# Changing a minibinder against a Knr4/Smi1-like protein

The target is a Knr4/Smi1-like domain-containing protein from Lactobacillales.

Target sequence: MWLELLEKIERIESGYGEKLNSPINLDKIKSLSKNEINEVKIFIEQEYSRFLTKVNGLDFNGSVLYGLKTDDNCSAEVYDFFEYNNIWHEVEENKPFVFIGENNISWFVHNPSNDEYLELDMPSAEVVEKFNSLDDLLESFLSDAIEYAS

Starting binder sequence: RRRRERSFEVLREILDIIKEGIEEINTVEELREFEDKVEEILREAAKEGEITPRFARMVIFILRQLVKKAIEKEEEEEKKKR

The predicted pose of the binder on its target:
Amino acid sequence: MWLELLEKIERIESGYGEKLNSPINLDKIKSLSKNEINEVKIFIEQEYSRFLTKVNGLDFNGSVLYGLKTDDNCSAEVYDFFEYNNIWHEVEENKPFVFIGENNISWFVHNPSNDEYLELDMPSAEVVEKFNSLDDLLESFLSDAIEYAS
Amino acid sequence: RRRRERSFEVLREILDIIKEGIEEINTVEELREFEDKVEEILREAAKEGEITPRFARMVIFILRQLVKKAIEKEEEEEKKKR
């Protein structure tokens, strides 16, 4: 499903001499800092690891999925999951959400209190779309990103 | 070609400058004027290609929330004086 879309993006990037970020090891995911936002840490360990073990975040023409900065991946192209969630959570109304990524017009989030996956309008935070799962959110996100690039 | 996004450190630096500016302002009218001015600067910078539209929208959102909080604080302090 979204794996096929990710392979498409990889082919497009390869045509420009670029490559996707290397996957992250599960061991590094399990060693996440104690001082990180607990809801973000839980989401990464339980759900988002499926994506991170394929690609450690993504920036495809301004369509951004967060990844994890580590000591050995000093790439400026990794938008750190915790850093950006910390920024967004400076706004009280945003604190219920785990921010997964963004594009030019929307945030893509998980609400752990009701297990919803949402696309929110940036900056109004109005709900643009609901998804049934992380997989559906990723499919929609990556499909839109590819369509914008064509 | 891939659009270059500034690092988290640049985003943090810009937000710190905004927070410092807000802390120097003691009236609701000046806070609203500060907000309008900074939004205009960010929108023009995005229009000129100095920052991405996404970057501008992120900073504007946080700016609005910080100014809103500062206005609420000033209004609460005025009530205490009365």

All structures and binding effects described here are computed predictions, not measurements.

1. The first variant makes the changes E5→G and L15→M in helix 1 of the starting binder, our initial template. That template has no reliable placement on the target, so neither old residue has assignable contacts. With these changes, the binder is expected to bind less tightly. The variant cannot be placed either, and contacts offer no explanation, although glycine generally makes a helix less stable.

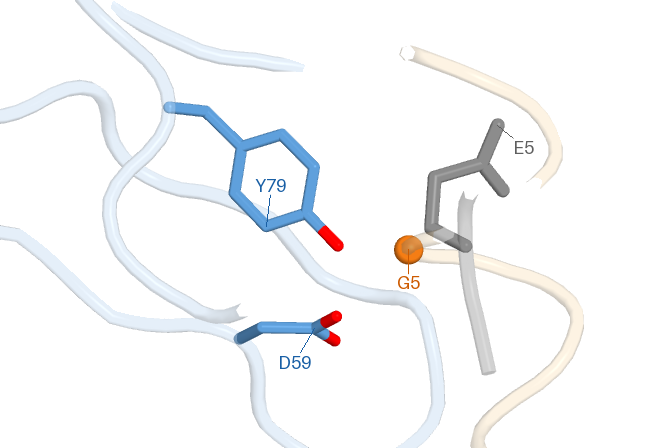
Binder change E5→G, with the old side chain in gray, the new residue in orange, and target D59 and Y79 in blue. Dashes in these pictures mark polar contacts in a single prediction; the description keeps to bonds found in a majority of the models.

2. L15→V in helix 1 is paired with M58→V in helix 3, again at positions with no defined partners. The predicted effect on binding is a probable improvement. The binder now takes a definite position, with V15 against target I87 and E90, and V58 against target W88. Shorter nonpolar side chains may let both helices settle onto this target helix, but neither change can be credited alone. This variant becomes the template.

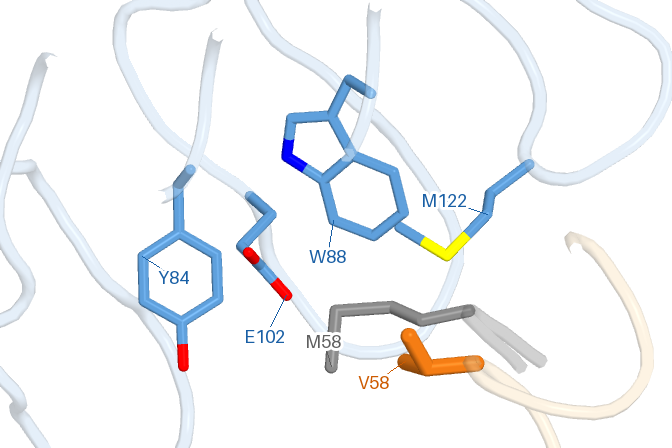
Binder change M58→V, with target Y84, W88, E102 and M122.

3. R1→S replaces the binder's first residue, which only grazes target E18 and E77. With this change, computed binding comes out about equal to the template's. The binder shifts, and S1 forms a hydrogen bond to the backbone of target E77. A chain end is often mobile, so either contact may be worth little. The template keeps R1.

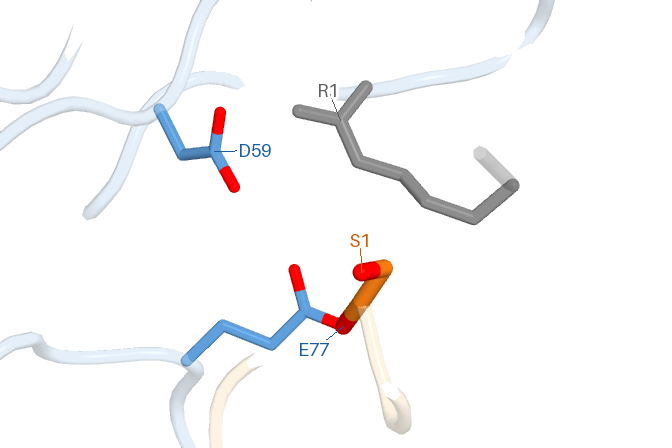
Binder change R1→S, with the old binder superimposed on the new pose and target D59 and E77 shown.

4. F8→M and L11→K alter neighboring turns of helix 1. Binder F8 rests on target E83, Y84 and I87, and binder L11 also meets I87. The pair is predicted to weaken binding greatly. The variant has no dependable docking position, plausibly because it trades a rigid ring for a flexible chain and brings a charge up to the nonpolar I87. The two effects cannot be separated, and neither change is kept.

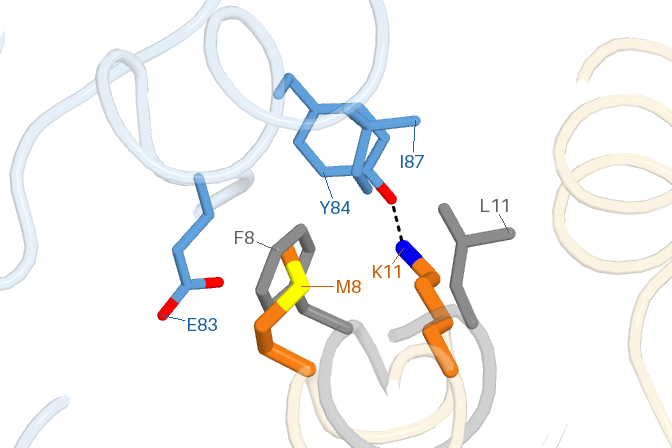
Binder changes F8→M and L11→K, with target E83, Y84 and I87.

5. R12→H comes with V58→I. In helix 1, R12 lies against target I87 and forms a salt bridge with target E90, while V58 in helix 3 touches target W88. The model reports impaired binding, and the template stands. No clear binding arrangement remains. Histidine is shorter than arginine and mostly uncharged, and isoleucine may crowd W88, but this variant alone cannot show which difference matters.

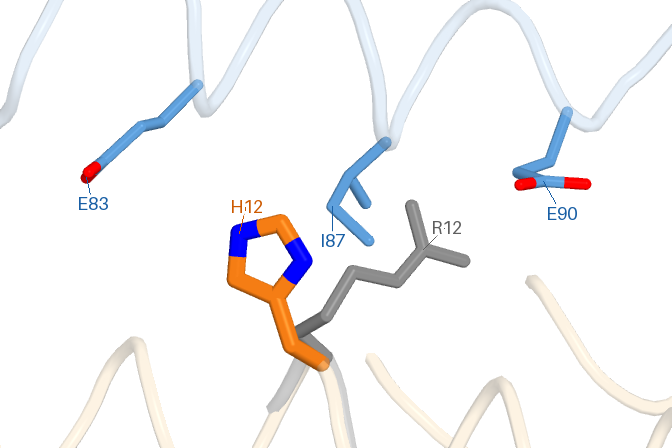
Binder change R12→H, with the variant superimposed on the template's pose and target E83, I87 and E90 shown.

6. V15→F puts an aromatic ring in helix 1 where valine contacts target I87 and E90. With this change, the binder is expected to bind less tightly. It no longer docks reliably, and because the change is made alone, the loss belongs to position 15. The ring is probably too large for the space beside the target helix. V15 stays.

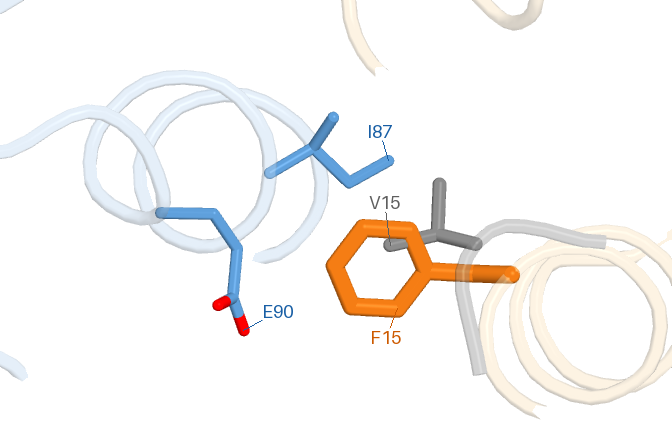
Binder change V15→F, with target I87 and E90.

7. R2→L and L11→V both fall in helix 1, where R2 just brushes target E18 and L11 leans on target I87. The prediction is a probable impairment of binding, so both are set aside. The binder's position becomes uncertain. Valine may be too short to reach I87 as leucine does, though a cost from removing the charge of R2 cannot be excluded.

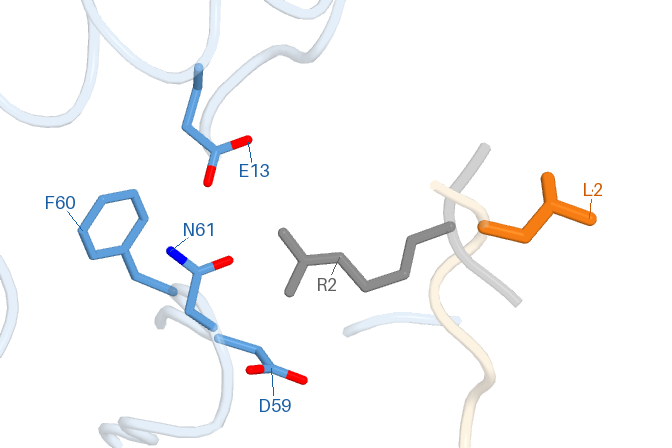
Binder change R2→L, with target E13, D59, F60 and N61.

8. R2→N and R12→H replace two helix 1 arginines, the first in glancing contact with target E18 and the second engaged with target I87 and E90. Modelled binding comes out far weaker than for the template, which is retained. There is no trustworthy complex to inspect. Losing two positive charges could reduce attraction to this acidic target, but the share of each change is unknown.

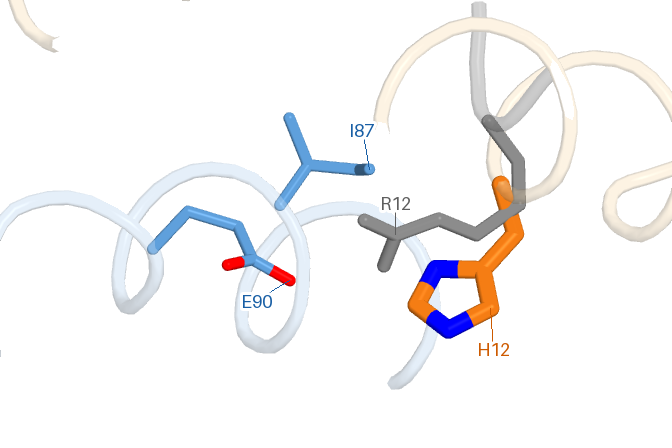
Binder change R12→H, with target I87 and E90.

9. R4→K exchanges one positive side chain for another at a helix 1 position with no persistent target contact. In the prediction, this leaves binding essentially unchanged. K4 lies against target E77 and forms a salt bridge with it. An exposed ion pair competes with water, which may explain why the new contact brings no clear gain. R4 is kept.

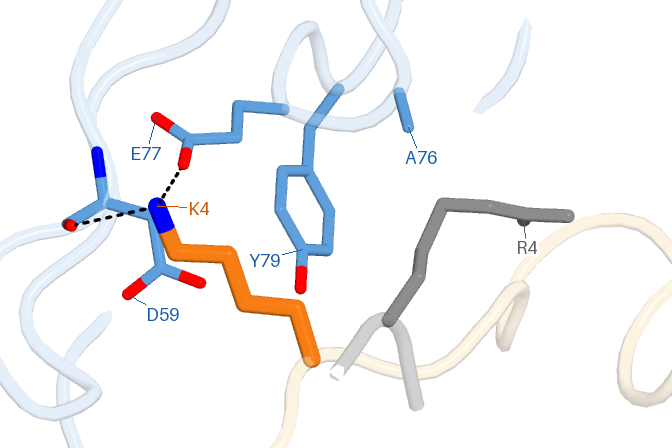
Binder change R4→K, with target D59, A76, E77 and Y79.

10. F8→M is now combined with R12→A. In the template, F8 covers target E83, Y84 and I87, and R12 reaches across target I87 to pair with E90. The model reports severely impaired binding, and the variant is dropped. It finds no settled position on the target. Both variants containing F8→M fare very poorly, suggesting that the ring matters, but neither isolates it, and alanine here also gives up the reach and charge of R12.

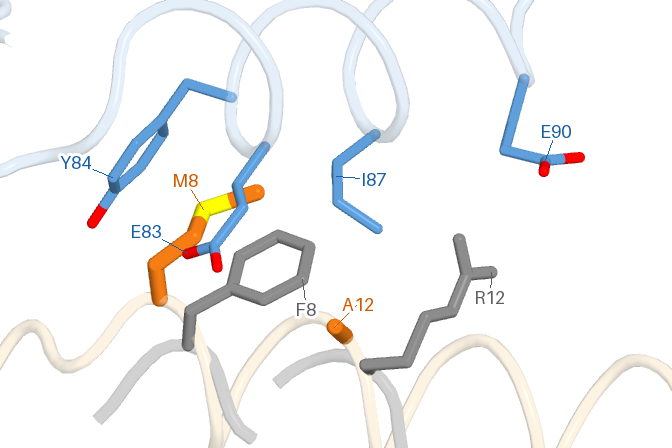
Binder changes F8→M and R12→A, with target E83, Y84, I87 and E90.

11. F61→V shortens a helix 3 side chain that sits against target V91, W107 and P123. With this change, the binder is expected to bind much more tightly. It shifts on the target, and V61 nestles against target W88, W107 and M122. Binder K19 gains a hydrogen bond to the backbone of target E90, and binder R54 gains one to target Y84. In exchange, binder V15 leaves target I87, and binder D16 approaches the like charge of E90. The bulky ring may have been preventing a better overall fit. This variant becomes the template.

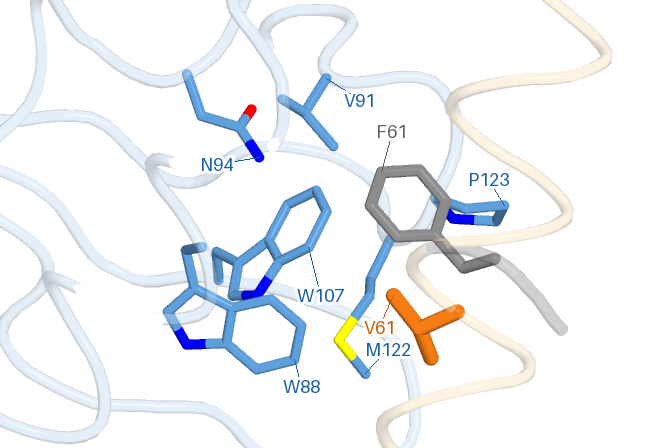
Binder change F61→V, with target W88, V91, N94, W107, M122 and P123.

12. R54→K and R57→P change two helix 3 arginines that form salt bridges with target E102. R54 also touches target Y79 and Y84, hydrogen bonding to the latter, and R57 bonds to the backbone of target N103. The predicted result is a probable wash. K54 pairs with target E77 but sits near the positive target K69, and P57 makes no lasting contact. Binder V58 and I62 gain packing against target I87, which may offset the lost polar contacts and proline's usual cost to a helix. The template is unchanged.

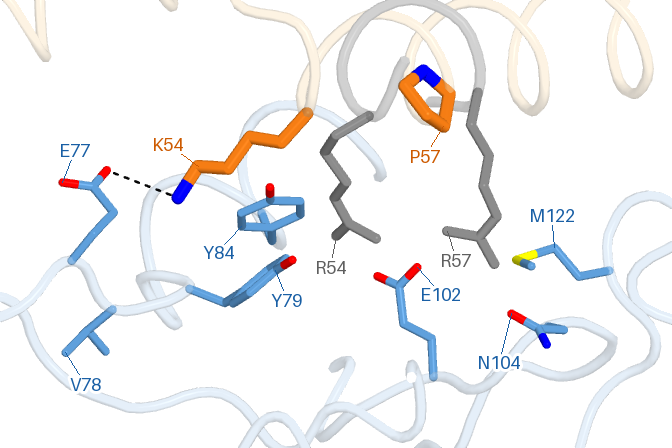
Binder changes R54→K and R57→P, with target E77, V78, Y79, Y84, E102, N104 and M122.

13. R54→H alone replaces the arginine that meets target Y79, Y84 and E102. Computed binding comes out stronger than for the template. H54 still touches both tyrosines and makes a hydrogen bond to E102 in place of the salt bridge, though the bond to Y84 is gone. Binder R12 and V15 regain contact with target I87, and binder R57 adds a hydrogen bond to the backbone of target G62. The compact polar ring seems to suit this aromatic and acidic site while letting helix 1 sit closer. H54 joins the template.

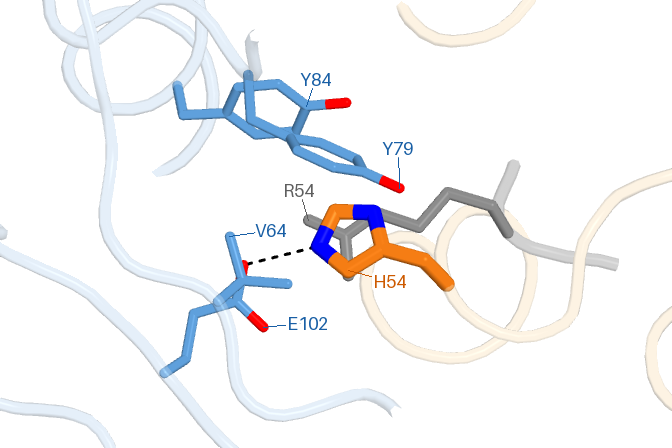
Binder change R54→H, with target V64, Y79, Y84 and E102.

14. R12→H is made by itself, where arginine lies on target I87 and pairs with target E90. It leaves predicted binding about the same, so R12 stays. H12 contacts target N86, I87 and E90 and hydrogen bonds to E90, while binder I62 picks up target V91. The salt bridge therefore appears replaceable. This casts suspicion on V58→I and R2→N in variants 5 and 8, although those were built on a different template.

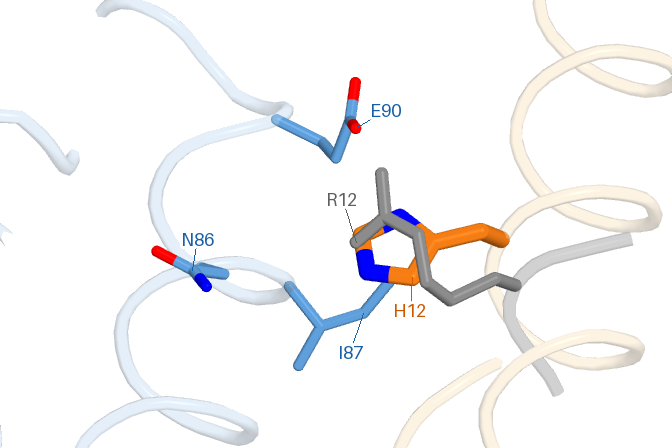
Binder change R12→H, with target N86, I87 and E90.

15. R64→M removes the charge from a helix 3 residue that rests on target P123. The model reports essentially unaltered binding. M64 keeps that contact, and binder V58 gains one with target Y84. The proline probably needs only a nonpolar stretch of side chain opposite it, which either residue supplies. The template keeps R64.

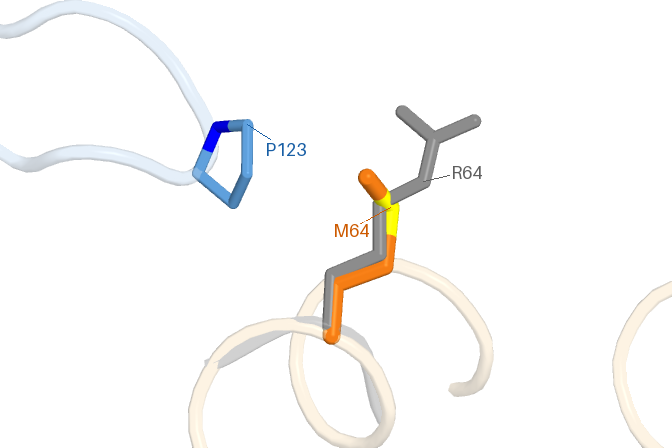
Binder change R64→M, with target P123.

16. N26→T changes a binder loop residue with no consistent partner on the target. With this change, the binder is expected to bind about as tightly as before. T26 finds no regular partner either, as seems natural for a position away from the interface. The change is not carried forward.

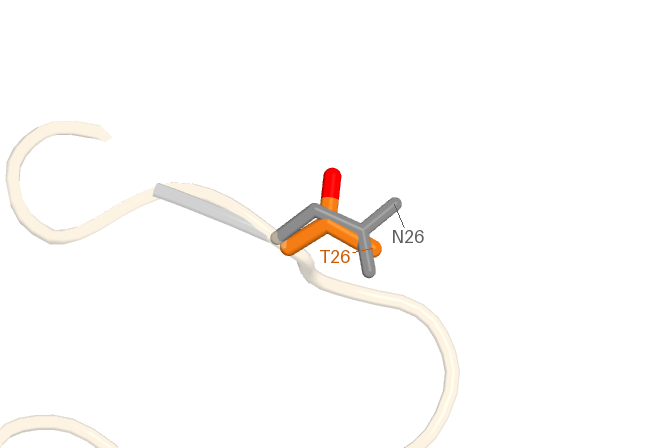
Binder change N26→T, with no target residue near enough to be drawn.

The best design overall is variant 13, which carries L15→V, R54→H, M58→V and F61→V. It is predicted to bind far better than the starting binder, through a confidently modelled interface.

Final binder sequence: RRRRERSFEVLREIVDIIKEGIEEINTVEELREFEDKVEEILREAAKEGEITPHFARVVIVILRQLVKKAIEKEEEEEKKKR

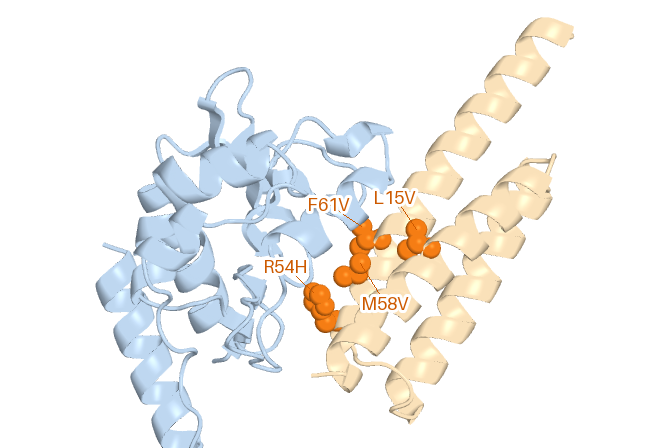
The final complex, with the target in pale blue, the binder in pale orange, and side chains that differ from the start as orange spheres.

The predictions favor a binder that covers the target's nonpolar surface with closely fitted side chains from helices 1 and 3. On helix 1, F8, L11, R12 and V15 gather around target I87. An aromatic ring at 8 and leucine at 11 appear worth keeping, although both were changed only in pairs, and valine does better than phenylalanine at 15. On helix 3, V58, V61 and I62 meet target W88, with V61 also reaching target W107, M122 and P123. Binder Q65 and L66 extend the contact to target V91. Small nonpolar residues are favored at 58 and, on firmer evidence, at 61.

Around this core, the predictions favor partners for the target's acidic residues: binder H54 and R57 for E102, and binder K19 and either arginine or histidine at 12 for E90. Individual salt bridges seem to count for less than fit, and binder positions 1, 4, 26 and 64 tolerate the changes tried. The predictions argue against bulky rings at 15 or 61 and, more tentatively, against putting a charge at 11, giving up the ring at 8, or stripping several positive charges from helix 1.